A phenylalanine sits on the surface of a four helix bundle protein from Candidatus Magasanikbacteria, along a helical face it shares with tyrosines, tryptophans and a methionine. That face is the target for a 74-residue minibinder. Every structure and every effect on binding described here is computed, not measured.

Target sequence: MDILQKPLMQRADQLAHAVYDILPSFPAEEKFGIVSQIRRAVISIPSNIIEGYARTKSGTFVYHLEVSYGSLMELKYQLFFSCKRGYISALEYQRCWNLMDEVGRMLWKSIDTMKSKRT

Starting binder: EEEVKVEMEGKLMTLDEALEYIKKKLEEKEFNTGNKEAHRLFNKLMKAAFKAFMNPTEENMKELAKAFKEYMGV

Folding the sequences together gives this model.
């Protein structure tokens, strides 16, 4: 079983690295503000994917993917706000958006598929 | 020079006012994973917000208000 080789996990990891690459450009006063929130959100995404796969028999798989999707939505807004504040460029925002959109489609498809099976 | 305004929720707003209002409402709203349109409409809202932020024309601000109304309905 190689959860780390699944396309969803690879894209979530790719997103986390892309976000971590832009965080050093944020102003120091945001270290415990929006930077801390962004770190939490971006790590929560792969963490809950892993947790969901670890608990597939317990019936909590969808719950963990939904937590991951909620964290992705938070990240989308946090990066937009960061761009609005001038902390990241529009180009940096668009690059992260493309990765977030890809992860989002995969998460949504997985959630939607599993909800159909439960009924 | 002239500040473009858009009607949102029955009130005329500047871009800054609209984006802050949307921020507040997004923080209050739970994502409805049971609605297949929720994903598409959230992405549409975020794209409209970015477009209006980059170019605050009357057309772009009207599209933002429409996208917001659509998303808040799911």
């Amino acid at each position: 079983m190689d959860i780390l080789q699944k396309p969803l996990m690879q894209r979530a990891d790719q997103l986390a690295h892309a976000v971590y690459d832009i965080l050093p450009s944020f102003p120091a006063e945001e270290k415990f503000g929006i930077v801390s929130q962004i770190r939490r959100a971006v790590i929560s995404i792969p963490s809950n994917i892993i947790e969901g796969y670890a608990r597939t028999k317990s019936g909590t798989f969808v719950y963990h993917l939904e937590v991951s999707y909620g964290s992705l939505m938070e990240l989308k807004y946090q990066l937009f706000f960061s761009c609005k504040r001038g902390y990241i460029s529009a180009l940096e925002y668009q690059r992260c958006w493309n990765l977030m959109d890809e992860v989002g489609r995969m998460l949504w498809k997985s959630i939607d598929t599993m909800k159909s099976k439960r009924t | 020079e002239e500040e473009v305004k858009v009607e949102m929720e029955g009130k005329l707003m500047t871009l800054d006012e609209a984006l802050e209002y949307i921020k507040k409402k997004l923080e209050e709203k739970e994502f409805n994973t049971g609605n297949k349109e929720a994903h598409r409409l959230f992405n549409k809202l975020m794209k409209a917000a970015f477009k209006a932020f980059m170019n605050p024309t009357e057309e772009n601000m009207k599209e933002l208000a429409k996208a917001f109304k659509e998303y808040m309905g799911v």

The phenylalanine is the target's F80. In the starting model, the binder surrounds it with L19 from helix 1 and M46, A49, F50 and F53 from helix 2. The loop between those helices lies farther along, near the target's Y69 and M73. Replacements are always in the binder, and each trial is compared with the running best.

## Trial 1: N32F and K47E

Together, N32F and K47E are expected to help. In the loop, N32 has no lasting contact, whereas F32 lies against the target's E66 and Y69. On helix 2, position 47 touches the target's W97 with either charge.

The surroundings shift too. The binder's F31 leaves Y69 for the target's E74 and Y77, and its E27 gains a hydrogen bond to Y77, while its T33 loses one to E66. A better-seated loop may explain the gain, though neither replacement is tested alone. Both are carried forward.

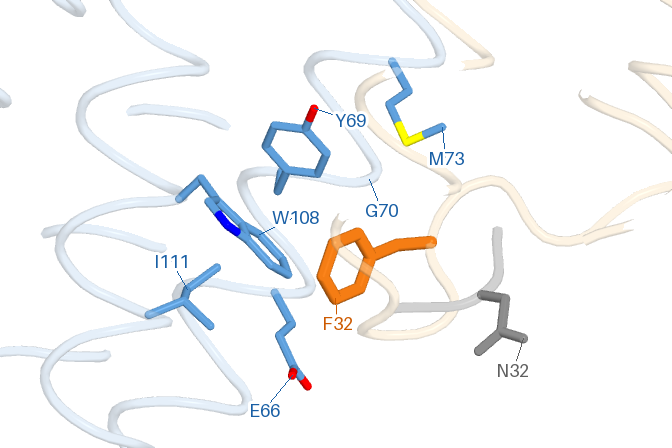
N32F near the target's E66, Y69 and M73, with the old binder overlaid on the new pose, the old side chain gray, the new one orange and target residues blue. Here and below, any dashes link polar atoms that lie close in one sampled model; the description keeps to bonds found in a majority of the models.

## Trial 2: F42Y and F53A

F42Y with F53A is expected to hurt badly. Both sit on helix 2, where F42 rests against the target's M73 and K76, and F53 covers the target's F80, C83 and K84. The variant cannot be placed reliably, so its contacts are unknown. Adding a hydroxyl to one greasy contact or stripping the ring from the other could each be costly.

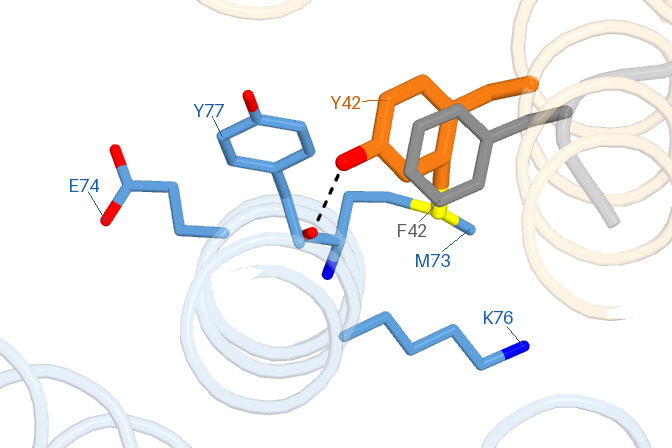
F42Y beside the target's M73, K76 and Y77.

## Trial 3: L26I and N35V

The prediction for L26I and N35V is a steep loss. L26, on helix 1, leans on the target's Y77, while N35 in the loop only grazes the target's W108. No trustworthy complex emerges. Both new side chains branch close to the backbone, which might disturb the helix or the turn, but the old contacts offer little explanation.

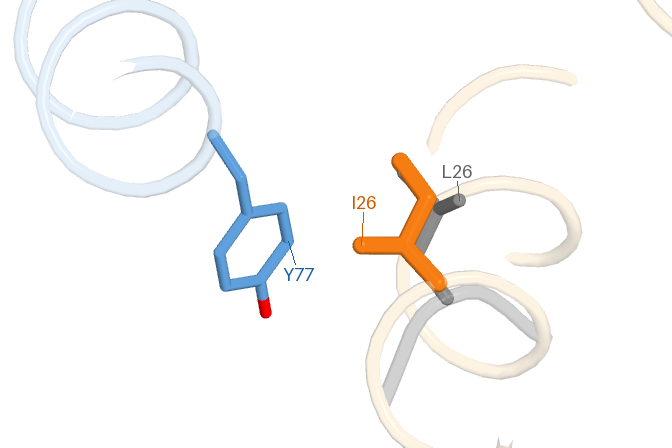
L26I next to the target's Y77, with the variant overlaid on the earlier pose.

## Trial 4: F42W and N43L

Combining F42W and N43L should hurt severely. On helix 2, F42 meets the target's M73 and K76, and N43 hydrogen bonds to K76 while touching the target's W97. The new arrangement is too uncertain to read. Tryptophan may be too bulky here, and leucine's side chain cannot supply that hydrogen bond.

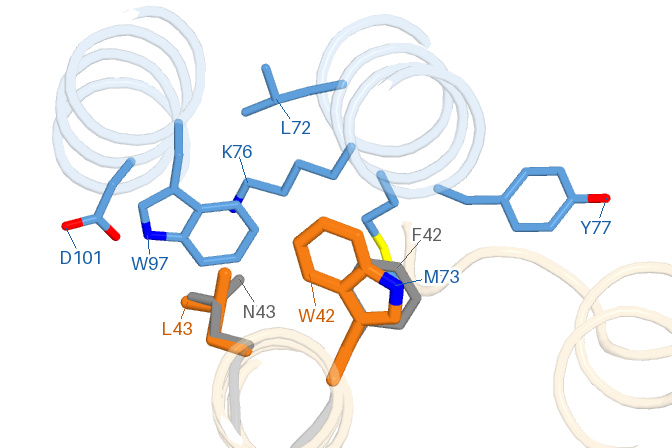
F42W and N43L near the target's M73, K76 and W97, with the variant overlaid on the earlier pose.

## Trial 5: H39G

H39G is expected to help. On helix 2, H39 touches the target's Y69 and hydrogen bonds to it, while G39 hardly reaches it. The contacts don't explain the gain, especially as glycine usually destabilizes helices. Perhaps the histidine crowds this spot. H39G joins the running best.

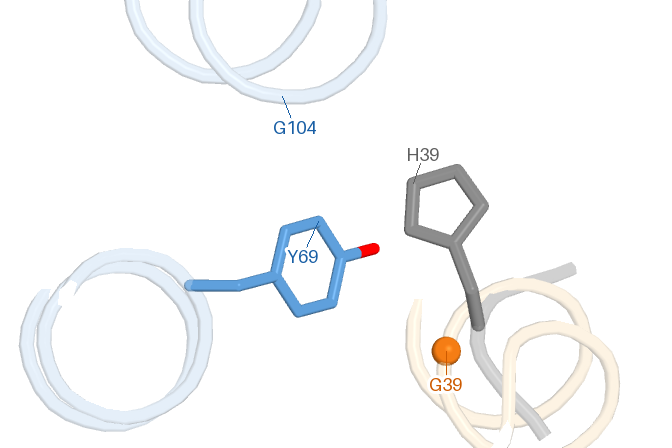
H39G beside the target's Y69 and G104.

## Trial 6: E27V and T33Y

The pair E27V and T33Y is predicted to hurt. In the loop, T33 merely brushes the target's E66, and Y33 makes fuller contact with E66 and V67. On helix 1, however, V27 gives up E27's hydrogen bond and contact with the target's Y77, and the binder's K23 slips off the target's F81. The losses along helix 1 plausibly outweigh what the new ring adds.

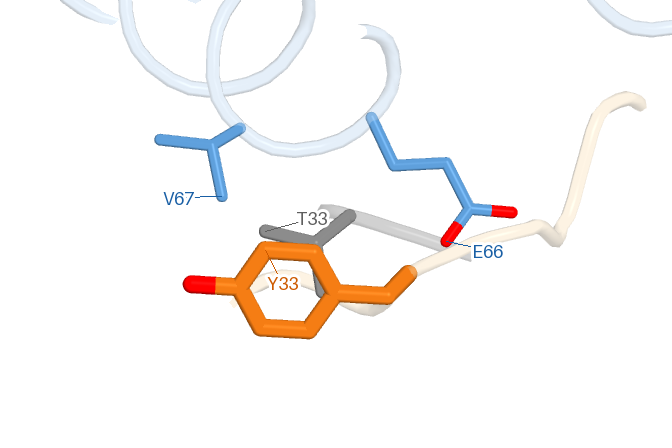
T33Y with the target's E66 and V67.

## Trial 7: L19I

On its own, L19I is expected to hurt. Leucine and isoleucine both reach from helix 1 to the target's F80 and K84. The binder even gains a salt bridge from D16 to K84, and contact between F53 and the target's C83. The contacts therefore don't account for the loss, although isoleucine's early branch may fit the helix less comfortably.

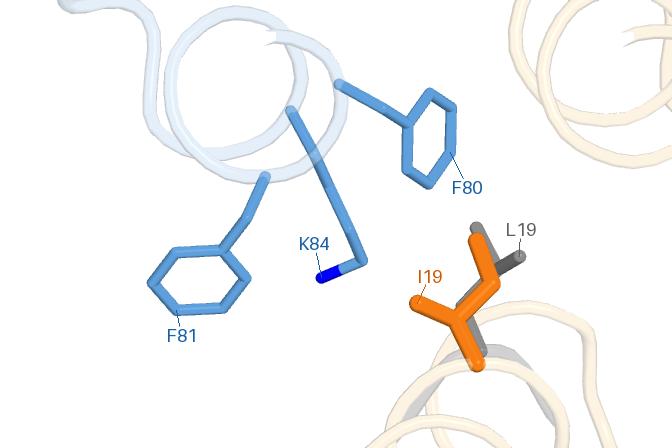
L19I facing the target's F80, F81 and K84.

## Trial 8: L19M and T33A

L19M and T33A are expected to help as a pair. M19 keeps leucine's contacts with the target's F80 and K84, and the binder's D16 forms a salt bridge to K84. In the loop, A33 trades threonine's faint touch on the target's E66 for a place against Y69 and M73.

A flexible methionine and a compact alanine may each settle more easily, but the credit cannot be divided. The salt bridge also appears with L19I, so it is no guarantee of improvement. Both replacements enter the running best.

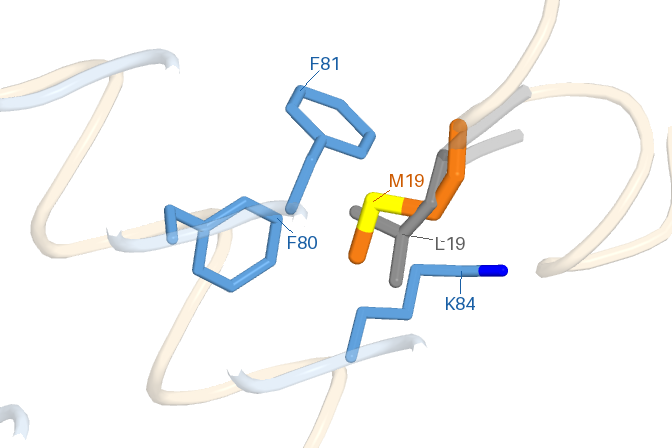
L19M facing the target's F80, F81 and K84.

## Trial 9: F31A

F31A brings a large predicted loss. The F31 ring extends from the loop across the target's M73, E74 and Y77, while alanine scarcely reaches M73. The binder's E27 also loses its hold on Y77, and A33 loses the target's Y69. This single replacement suggests that the ring both covers the target and positions its own neighbors.

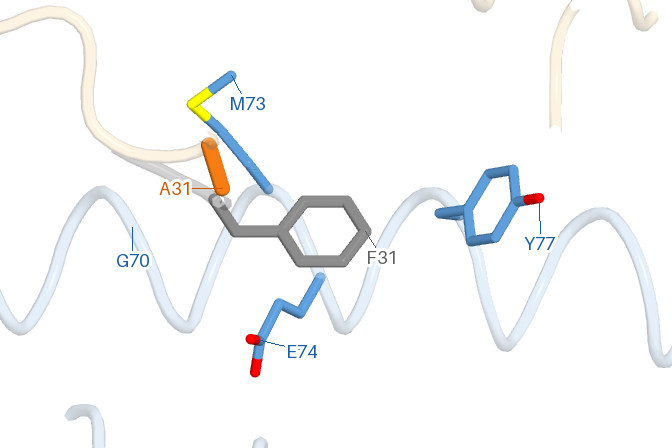
F31A near the target's M73, E74 and Y77.

## Trial 10: F42M and F50Y

With F42M and F50Y, binding is expected to suffer greatly. On helix 2, F42 contacts the target's M73 and K76, and F50 nestles among the target's F80, A90, Y93 and Q94. The variant has no dependable placement. Methionine lacks the flat face of F42, and tyrosine's hydroxyl may find no room around position 50.

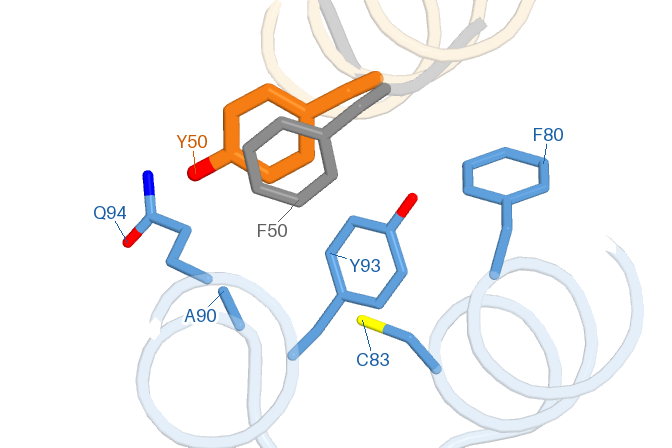
F50Y among the target's F80, A90, Y93 and Q94, with the variant overlaid on the earlier pose.

## Trial 11: F42Y and F50P

F42Y and F50P are expected to do serious harm, and the modelled complex is again unreliable. The same helix 2 contacts are at stake, around the target's M73 and K76 and between its F80 and Y93. Proline removes a large ring and a backbone hydrogen bond donor, so it probably distorts the helix. The share owed to F42Y remains unknown.

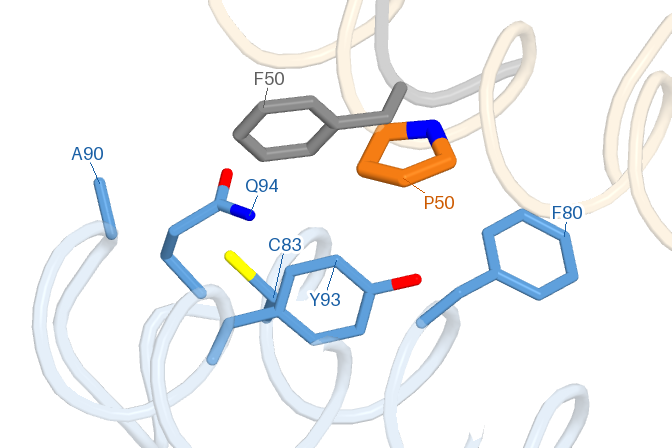
F50P near the target's F80, A90, Y93 and Q94.

## Trial 12: A18M and F31K

A18M plus F31K should hurt considerably. Position 18, on helix 1, makes no regular contact with the target before or after. In the loop, K31 abandons the target's M73, E74 and Y77, despite a charge that could complement E74. The binder's F32 picks up the target's Y69 and M73, but K23 loses F81 and E27 loses Y77. The resemblance to F31A points to the missing ring as the likely cause.

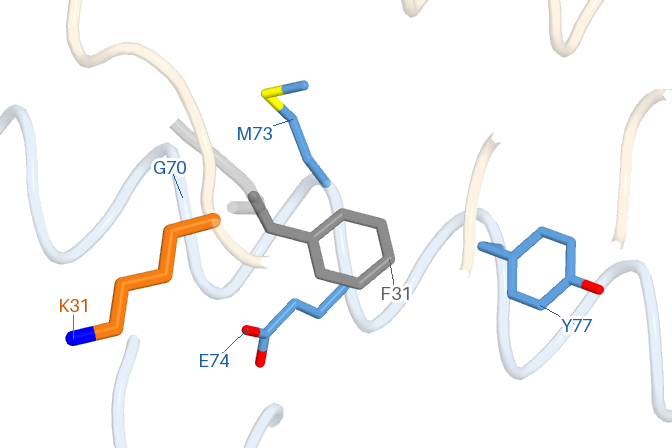
F31K near the target's M73, E74 and Y77.

## Trial 13: A33P

A33P is expected to make little difference. Proline keeps alanine's contacts with the target's Y69 and M73 and adds E66 and W108, while the binder's F32 gains the target's V67. The loop apparently accommodates this compact, rigid residue, but the extra contacts bring no clear predicted benefit. The running best keeps A33.

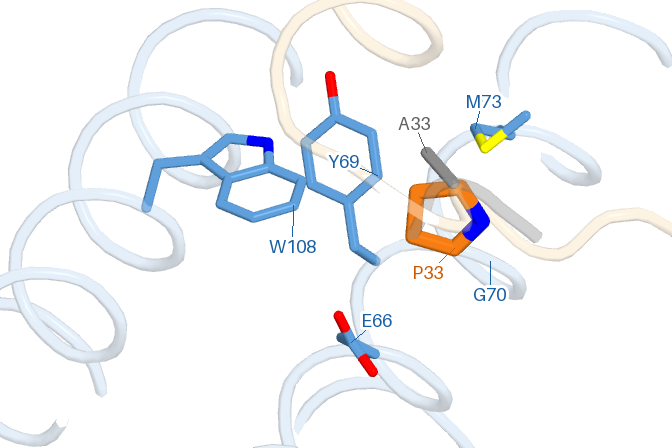
A33P among the target's E66, Y69, M73 and W108.

## Trial 14: F32V and M46Y

A sharp drop is predicted for F32V with M46Y. F32 lies along the target's E66 from the loop, and M46 on helix 2 fits between the target's F80 and W97. The variant's position is uncertain. Valine shortens the loop's reach, and a stiff tyrosine may not fit where methionine can bend.

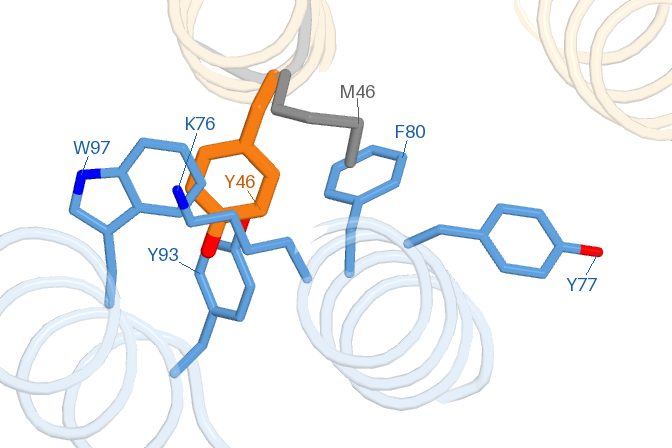
M46Y near the target's Y77, F80 and W97, with the variant overlaid on the earlier pose.

## Trial 15: F50L and F53M

F50L and F53M are expected to hurt a great deal. The original helix 2 rings flank the target's F80, with F50 extending toward Y93 and F53 toward C83 and K84. No convincing complex forms in the model. Both replacements are hydrophobic, which suggests that at least one position also needs a ring's size or shape.

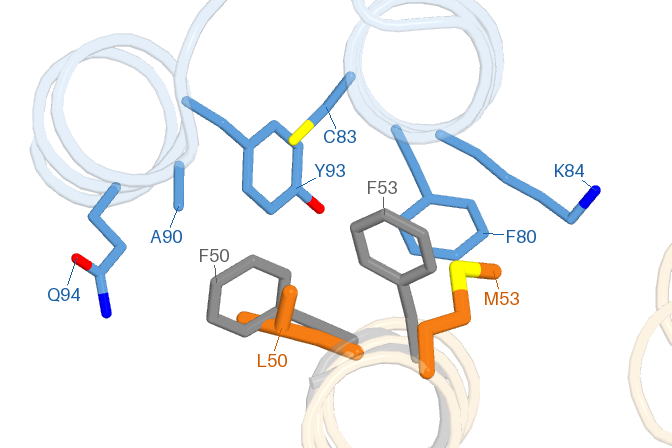
F50L and F53M around the target's F80, K84 and Y93, with the variant overlaid on the earlier pose.

## Trial 16: G34Y and A49Y

Pairing G34Y with A49Y is predicted to hurt heavily. G34 in the loop skims the target's E66 and W108, and A49 on helix 2 sits against the target's F80. The new contacts cannot be determined. Glycine may permit a turn that tyrosine resists, and a ring at position 49 could collide with F80.

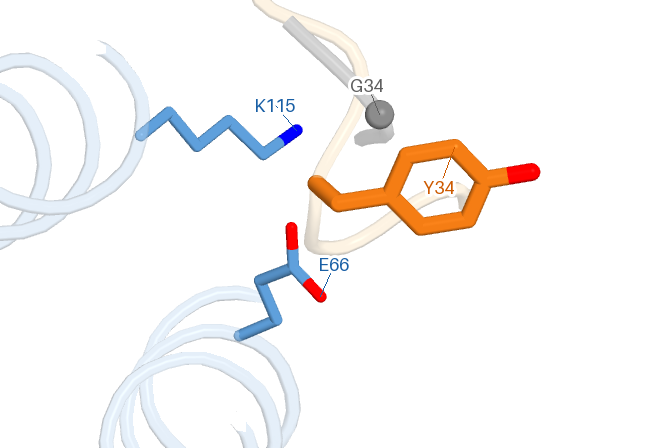
G34Y near the target's E66 and K115.

## The overall best

The best design comes from trial 8 and carries L19M, N32F, T33A, H39G and K47E. It is predicted to bind far better than the starting design, with a confidently modelled interface.

Final binder: EEEVKVEMEGKLMTLDEAMEYIKKKLEEKEFFAGNKEAGRLFNKLMEAAFKAFMNPTEENMKELAKAFKEYMGV

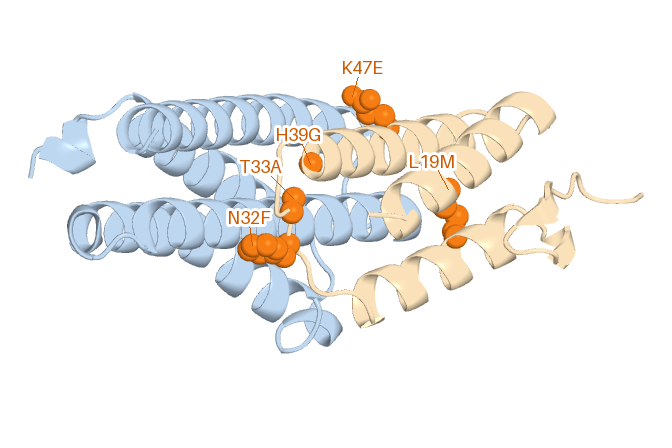
The final complex, with the target pale blue, the binder pale orange and side chains that differ from the start as orange spheres.

## What this target wants

The predictions favor hydrophobic cover around the target's F80: phenylalanines at binder positions 50 and 53, flexible methionines at 19 and 46, and a small alanine at 49. Near the target's M73 and Y77, they favor F31, F42 and L26. The evidence is clearest for F31, since the others fare poorly only in paired replacements.

Polar contacts complete the modelled interface, with the binder's E27 hydrogen bonding to Y77 and N43 to K76, and salt bridges from D16 to K84 and K36 to D112. Beside the target's Y69, the predictions favor glycine at 39 and a compact alanine or proline at 33, with F32 alongside on the target's E66.

They argue against removing the ring at 31 or placing isoleucine at 19, and suggest caution with added bulk or proline on the binding face of helix 2. Extra contacts alone do not reliably improve predicted binding here.